# Reading a minibinder interface through its mutants

The target is a plasmid stabilization system protein from Methanobrevibacter.

Target sequence: MSLKKDTYNITLTPSADKYLKHLSKRNKDDVKRIIDTIKEIPDNQYNYKSLEGKFKGAKRARTGDYRIIFTINKKNKPFEIRIHEIGLRKNIYK

Starting binder: MSELKKMLKKILEEEFDVILEEGEKRGMTFAEVIQFSSIFEKVVLEYEEDILKNYTSEEELRKFIRKMLLSLMFIFQANQ

Here is the predicted structure of the unmutated complex.
Amino acid sequence: MSLKKDTYNITLTPSADKYLKHLSKRNKDDVKRIIDTIKEIPDNQYNYKSLEGKFKGAKRARTGDYRIIFTINKKNKPFEIRIHEIGLRKNIYK
Amino acid sequence: MSELKKMLKKILEEEFDVILEEGEKRGMTFAEVIQFSSIFEKVVLEYEEDILKNYTSEEELRKFIRKMLLSLMFIFQANQ
Repeated sequence: MSLKKDTYNITLTPSADKYLKHLSKRNKDDVKRIIDTIKEIPDNQYNYKSLEGKFKGAKRARTGDYRIIFTINKKNKPFEIRIHEIGLRKNIYK
Repeated sequence: MSELKKMLKKILEEEFDVILEEGEKRGMTFAEVIQFSSIFEKVVLEYEEDILKNYTSEEELRKFIRKMLLSLMFIFQANQ
């Protein structure tokens, strides 16, 4: 796999981006853990649980108390991983 | 050179704080930070043998890795 080409393009919704910006001012270590988890999604894509209800069609990754709600879109290249929501498990449950 | 490889991996992990700080200063989104971090790590790992051949102390490695980070971030942003 070439360094210049990644098979996945990662995007964040404005709310996910804002969450990380605010968290980075209080706990950079947790931001690093969340980002590492996001970077691992392509290699672990078949290990994520598909969600139902409100987030139907999305998947969930977790690191510590954090949950990351994302979708993978493979209709076009590069494939897209879209981060929809990041939060604590108690706040993300519906 | 297992010890030097472990030292380089430690430096890369610690340099992520610099990526966060520089990204904020430069107005990068977290998507851009994540993408740059992945590119930077891949570049360092691709040239790992050459880097470790030319830089054998922690101080020299940190100095070189920091310079590489800032140069690559500049190029990354120019291409956004």

All structures and outcomes here are computed predictions, with no assay behind them.

## 1. F16W, E41Q and K42E

Modeling suggests that, upon F16W, E41Q and K42E, the binder loses affinity. In helix 1, W16 rests against target K32 and I35, as phenylalanine does. In helix 2, neutral Q41 gives up the salt bridge to target K39, while E42 forms one with target K5. Binder L20 and E21 also lose target K28. The new ion pair apparently cannot offset these losses.

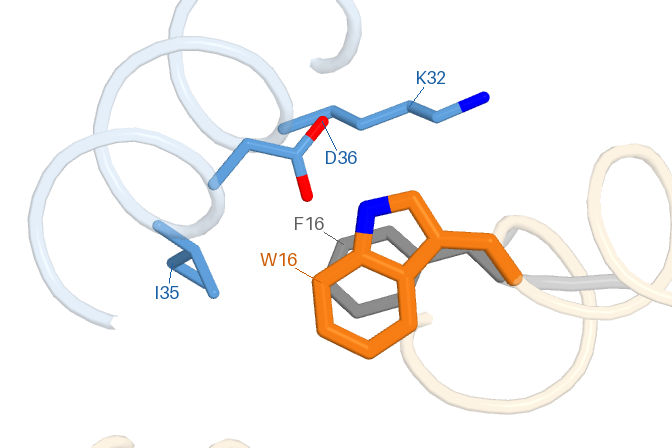
F16W beside target K32, I35 and D36, with the old side chain gray, the new one orange and target residues blue. Here and below, any dashes link polar atoms that lie close in one sampled model; the text goes by what most predictions agree on, which may be fewer bonds.

## 2. E13F and I34P

Under E13F and I34P, predicted affinity moves sharply downward, and the mutant cannot be placed reliably. In the parent sequence, the backbone of E13 hydrogen-bonds to target K32, and I34 lies against target I35, I38 and K39. Proline lacks an amide hydrogen and may distort helix 2, though its effect is not isolated.

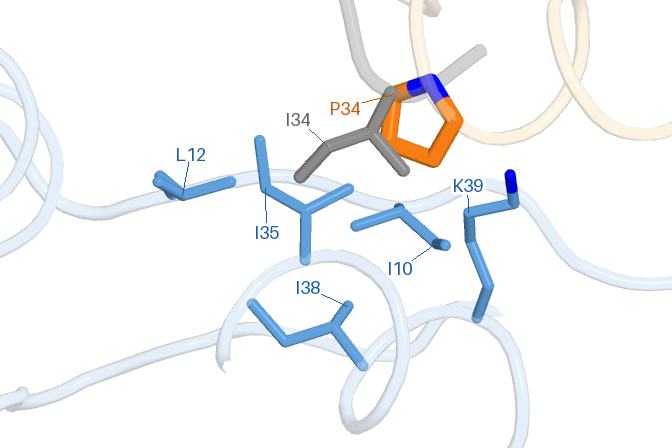
I34P, overlaid on the parent's pose, near target I10, I35, I38 and K39.

## 3. E24H, S38P and E41I

After E24H, S38P and E41I, the binder is predicted to hold on far more loosely than the parent sequence. No dependable complex emerges. Binder E24 and S38 only graze the target, but isoleucine cannot reproduce the salt bridge from E41 to target K39, and a proline again interrupts helix 2. Either could matter.

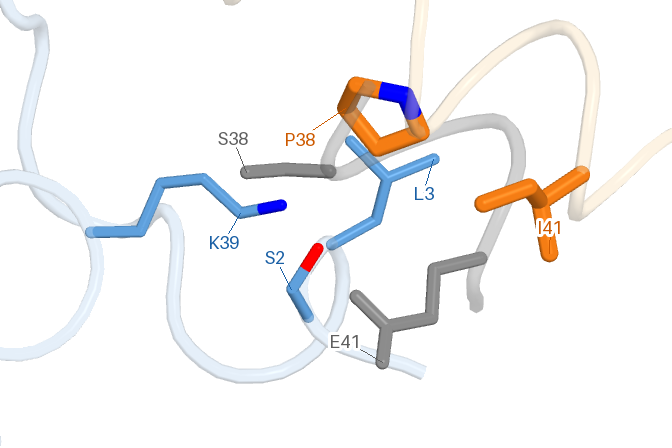
E41I and S38P with target S2, L3 and K39.

## 4. E24M, F30Y and S38D

Modeling suggests that E24M, F30Y and S38D cost the binder much of its affinity, leaving its placement uncertain. The parent's F30, in helix 2, nestles against target L20, K21 and I35. A tyrosine hydroxyl may fit poorly in such nonpolar surroundings, although the two peripheral replacements could contribute.

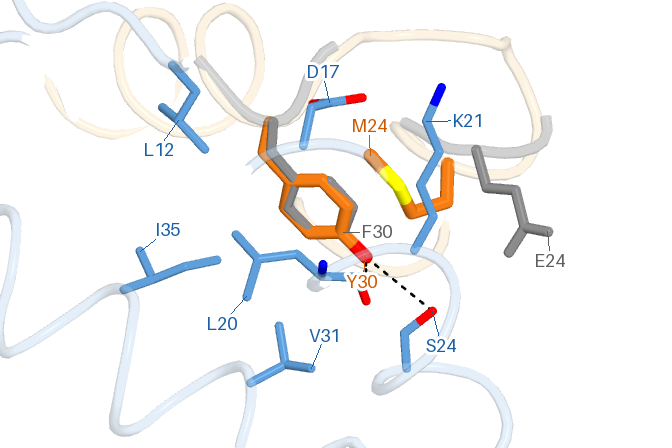
F30Y and E24M with target L12, L20, K21, V31 and I35.

## 5. I34F and V43F

Under I34F and V43F, computed affinity hardly moves. The larger F34 keeps target I35 and I38, leaves K39 and reaches I10 and L12, while F43 finds no lasting partner. The binder shifts, and E24 takes over from E21 in pairing with target K28. Gains and losses seem to cancel, and the parent sequence stays.

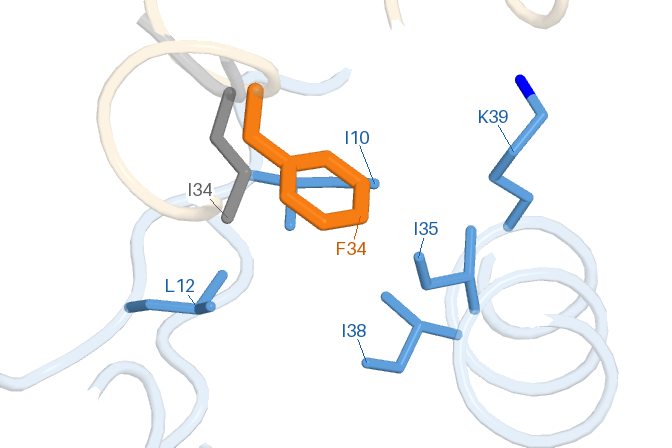
I34F near target I10, L12, I35 and I38, with the old binder overlaid on the new pose.

## 6. S38D and E46T

After S38D and E46T, the binder is expected to hold on about as tightly as the parent sequence, which is kept. Binder residue 38 only brushes target K39 in either form, and residue 46 stays off the interface. Since aspartate is tolerated here, S38D alone is unlikely to explain mutant 4.

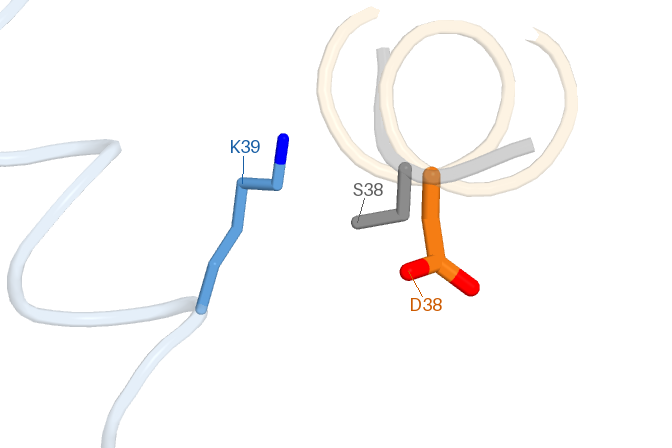
S38D beside target K39.

## 7. L20V, F30H and I34Q

Modeling suggests a large loss of affinity upon L20V, F30H and I34Q, with no trustworthy binding arrangement. Valine shortens the side chain that meets target K28 and V31. Histidine and glutamine bring polar groups to the surface around target L20, I35 and I38. Changing these hydrophobic anchors together probably removes too much packing.

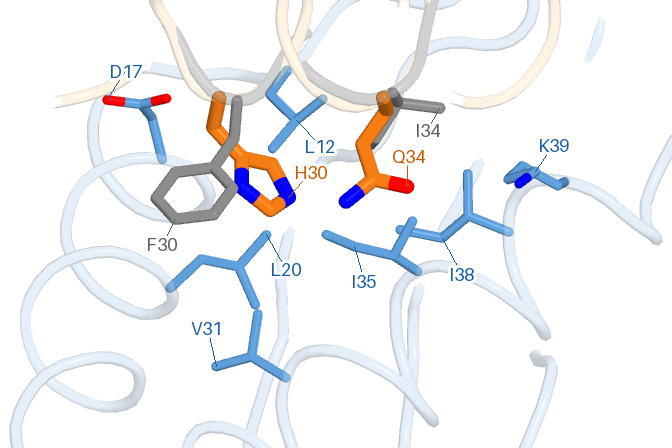
F30H and I34Q, overlaid on the parent's pose, near target L20, V31, I35 and I38.

## 8. F16L, A31S and I34T

Under F16L, A31S and I34T, predicted affinity moves upward. L16 preserves contact with target K32 and I35. Where alanine only skims the target's strand, S31 hydrogen-bonds to the backbone of target L12. T34 keeps target I35 and trades I38 and K39 for I10, and binder Q35 gains a hydrogen bond to the backbone of target I10.

Closer engagement of the strand plausibly outweighs the loss of target K28 by binder L20 and E21. No replacement can be credited alone, and all three enter the new parent sequence.

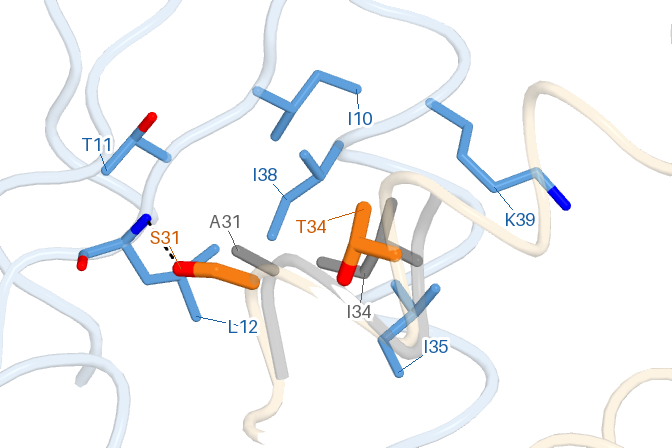
I34T and A31S with target I10, T11, L12 and I35.

## 9. I11V and E49D

After I11V and E49D, the modeled hold is about as tight as that of the parent sequence. Both replacements are conservative, and neither position engages the target steadily. Binder Q35 picks up contact with target N9 without evident benefit, so the parent stands.

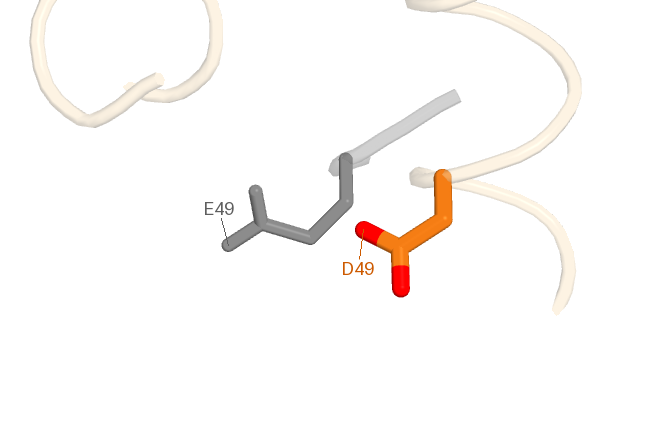
E49D, with no target residue near enough to be drawn.

## 10. S31W, Q35I and K42E

Modeling suggests that, upon S31W, Q35I and K42E, the binder loses affinity. W31 spreads across target I10, L12, I35 and I38, but the hydrogen bonds from binder residues 31 and 35 to the strand disappear. So does the salt bridge that the parent's K42 makes with target D6. The binder shifts, and its L16 leaves target K32 and I35. Added bulk may therefore displace packing elsewhere.

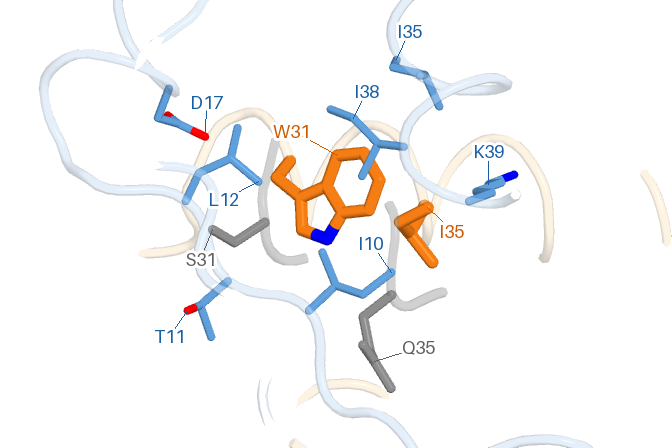
S31W and Q35I with target I10, L12, D17, I35 and I38.

## 11. E13F and E41R

Under E13F and E41R, computed affinity moves downward. F13 exchanges a backbone hydrogen bond to target K32 for packing against target K32 and D36. R41 loses the salt bridge to target K39 and only grazes that lysine and target D43. Putting a positive charge beside a lysine is the likelier liability.

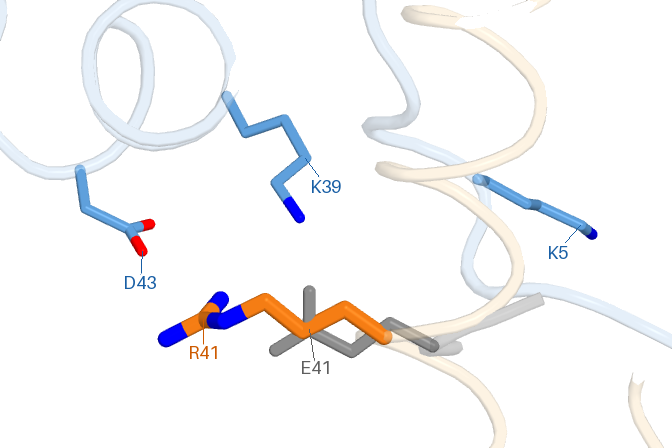
E41R near target K5, K39 and D43.

## 12. S31G and E41D

After S31G and E41D, the binder is predicted to hold on more tightly than the parent sequence. G31 gives up the hydrogen bond to target L12 and makes one through its backbone to target D17. D41 keeps the salt bridge to target K39, while binder F30 loses target I35. Shorter side chains may let helix 2 settle more comfortably, though the contacts do not clearly explain the gain. Both replacements are carried forward.

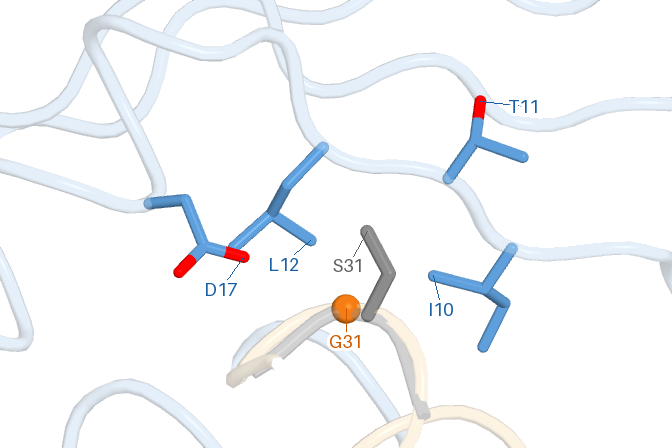
S31G near target I10, T11, L12 and D17.

## 13. F30L, Q35F and K42E

Modeling suggests that F30L, Q35F and K42E greatly reduce affinity. L30 keeps its backbone hydrogen bond to target D17 and still meets target L20 and K21, but no longer reaches V31. F35 lies against target N9 and I10 yet cannot reproduce glutamine's hydrogen bonds to the backbone of target Y8 and I10. E42 loses a marginal contact. As in mutant 10, the strand's backbone loses a polar partner, which is probably costly.

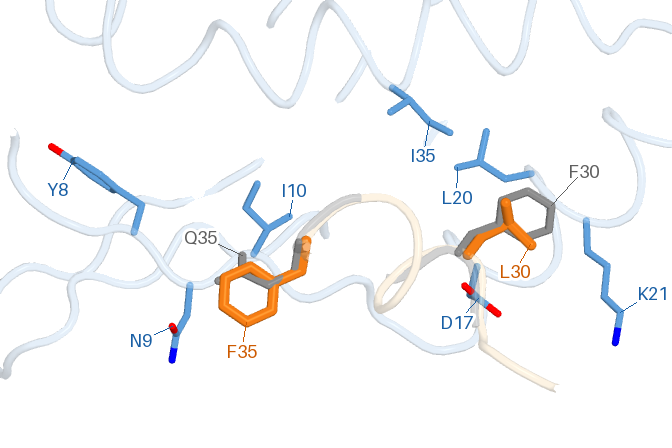
F30L and Q35F with target Y8, N9, I10, L20 and K21.

## 14. S37Y and F76V

Under S37Y and F76V, predicted affinity moves downward. In helix 2, S37 hydrogen-bonds to target K39, whereas Y37 bonds to target D36 and leans on target I35 and K39. These contacts offer no clear reason for the decline. Binder residue 76 lies in helix 3, away from the target, so its smaller side chain might instead disturb the binder's own packing.

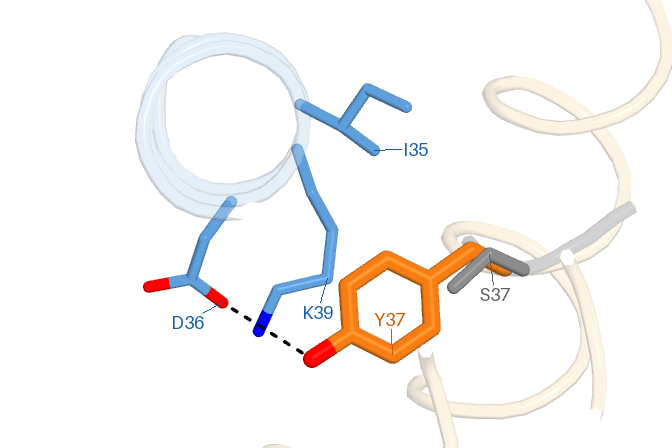
S37Y beside target I35, D36 and K39.

## 15. L16A and S37K

After L16A and S37K, the expected hold is far looser than that of the parent sequence, and the mutant has no credible placement. Alanine is probably too short to cover target K32 and I35 as leucine does. Lysine at binder position 37 may also repel target K39, the serine's hydrogen-bond partner.

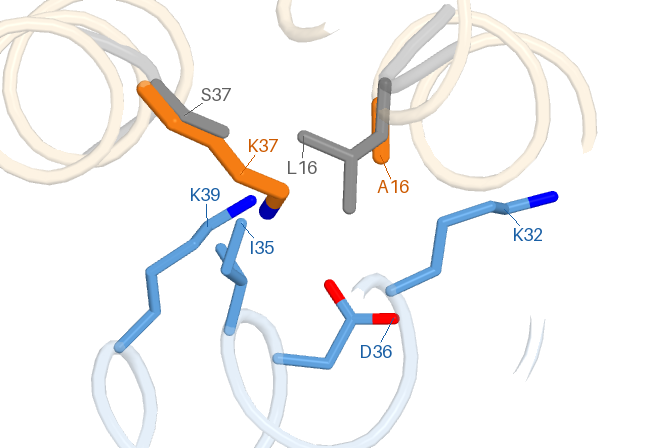
L16A and S37K, overlaid on the parent's pose, near target K32, I35, D36 and K39.

## 16. D17N, T29A and L72Q

Modeling suggests a steep loss of affinity upon D17N, T29A and L72Q, and no convincing complex forms. Asparagine cannot keep the salt bridge from binder D17, in helix 1, to target K32. Binder T29, in a loop, has only a glancing contact. L72 has no steady one, but glutamine there could destabilize helix 3, so the cause remains open.

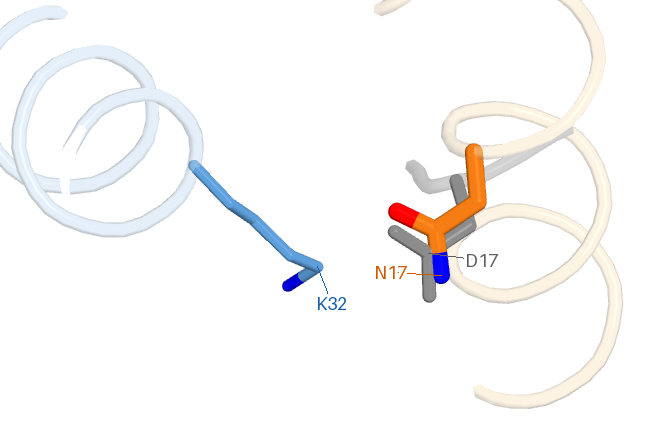
D17N beside target K32.

## 17. D17Y and F30M

Under D17Y and F30M, computed affinity moves upward. Y17 forgoes the salt bridge, stretches along target K28, D29 and K32, and hydrogen-bonds to target D29. An aromatic ring suits the hydrocarbon stems of lysines, and the charge at this position is evidently dispensable.

Flexible M30 keeps the backbone hydrogen bond to target D17 and the packing against target L20 and K21. Contact with target V31 passes from binder residue 30 to binder L20. The replacements, whose effects cannot be separated, both join the parent sequence.

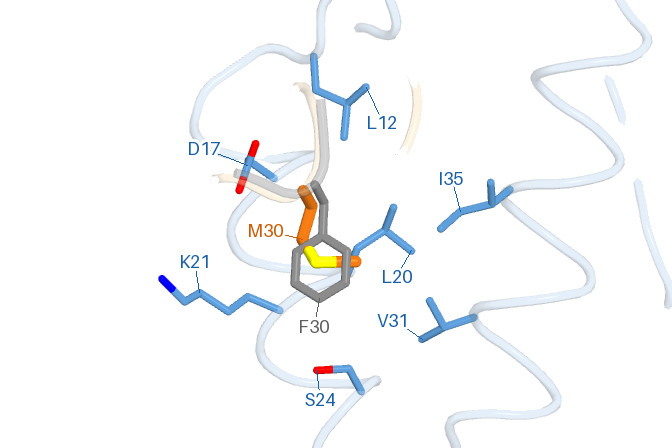
F30M with target D17, L20, K21, V31 and I35.

## 18. E24D and G31S

After E24D and G31S, the binder is predicted to hold on about as tightly as the parent sequence, which is retained. Binder residue 24 remains peripheral. S31 regains the hydrogen bond to the backbone of target L12 while keeping the one to target D17. Serine and glycine both appear acceptable, which cautions against crediting glycine alone for mutant 12.

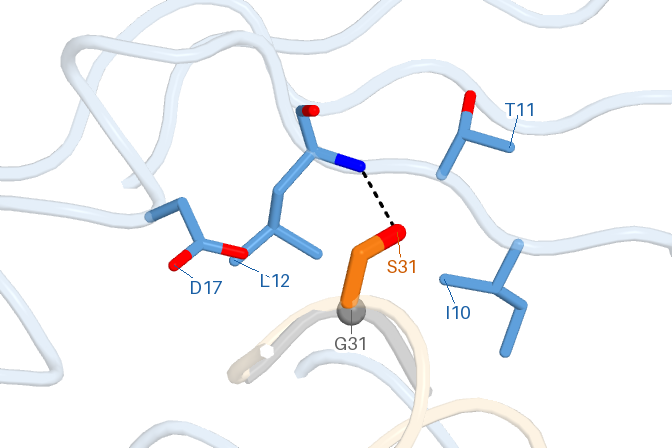
G31S near target I10, T11, L12 and D17.

## What the target wants

The best design is mutant 17, which differs from the start by F16L, D17Y, F30M, A31G, I34T and E41D. Its modeled interface is confident, and its predicted affinity is far higher.

Best sequence: MSELKKMLKKILEEELYVILEEGEKRGMTMGEVTQFSSIFDKVVLEYEEDILKNYTSEEELRKFIRKMLLSLMFIFQANQ

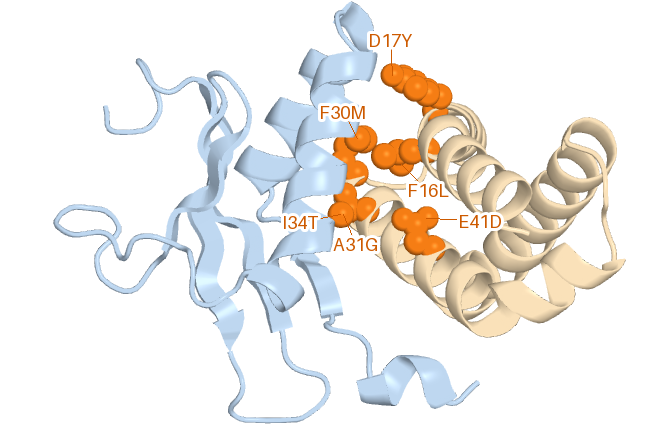
The whole complex, with the target pale blue, the binder pale orange and side chains that differ from the start as orange spheres.

In helix 1, the predictions favor binder L16, Y17 and L20, which cover target K28, V31, K32 and I35, with the tyrosine hydrogen-bonding to target D29. In helix 2, they favor nonpolar M30 against target L20 and K21, followed by a small glycine or serine whose backbone bonds to target D17. Compact T34 suits target I10, I35 and I38, and Q35 supplies hydrogen bonds to the strand's backbone. Target K39 is best met by a small polar residue at binder position 37 and an acid at 41.

The predictions disfavor proline in helix 2, polar rings at position 30, a bulky residue at 31, hydrophobic residues at 35 and positive charge near target K39. Because each of these appears alongside other replacements, the advice rests on inference from combined changes.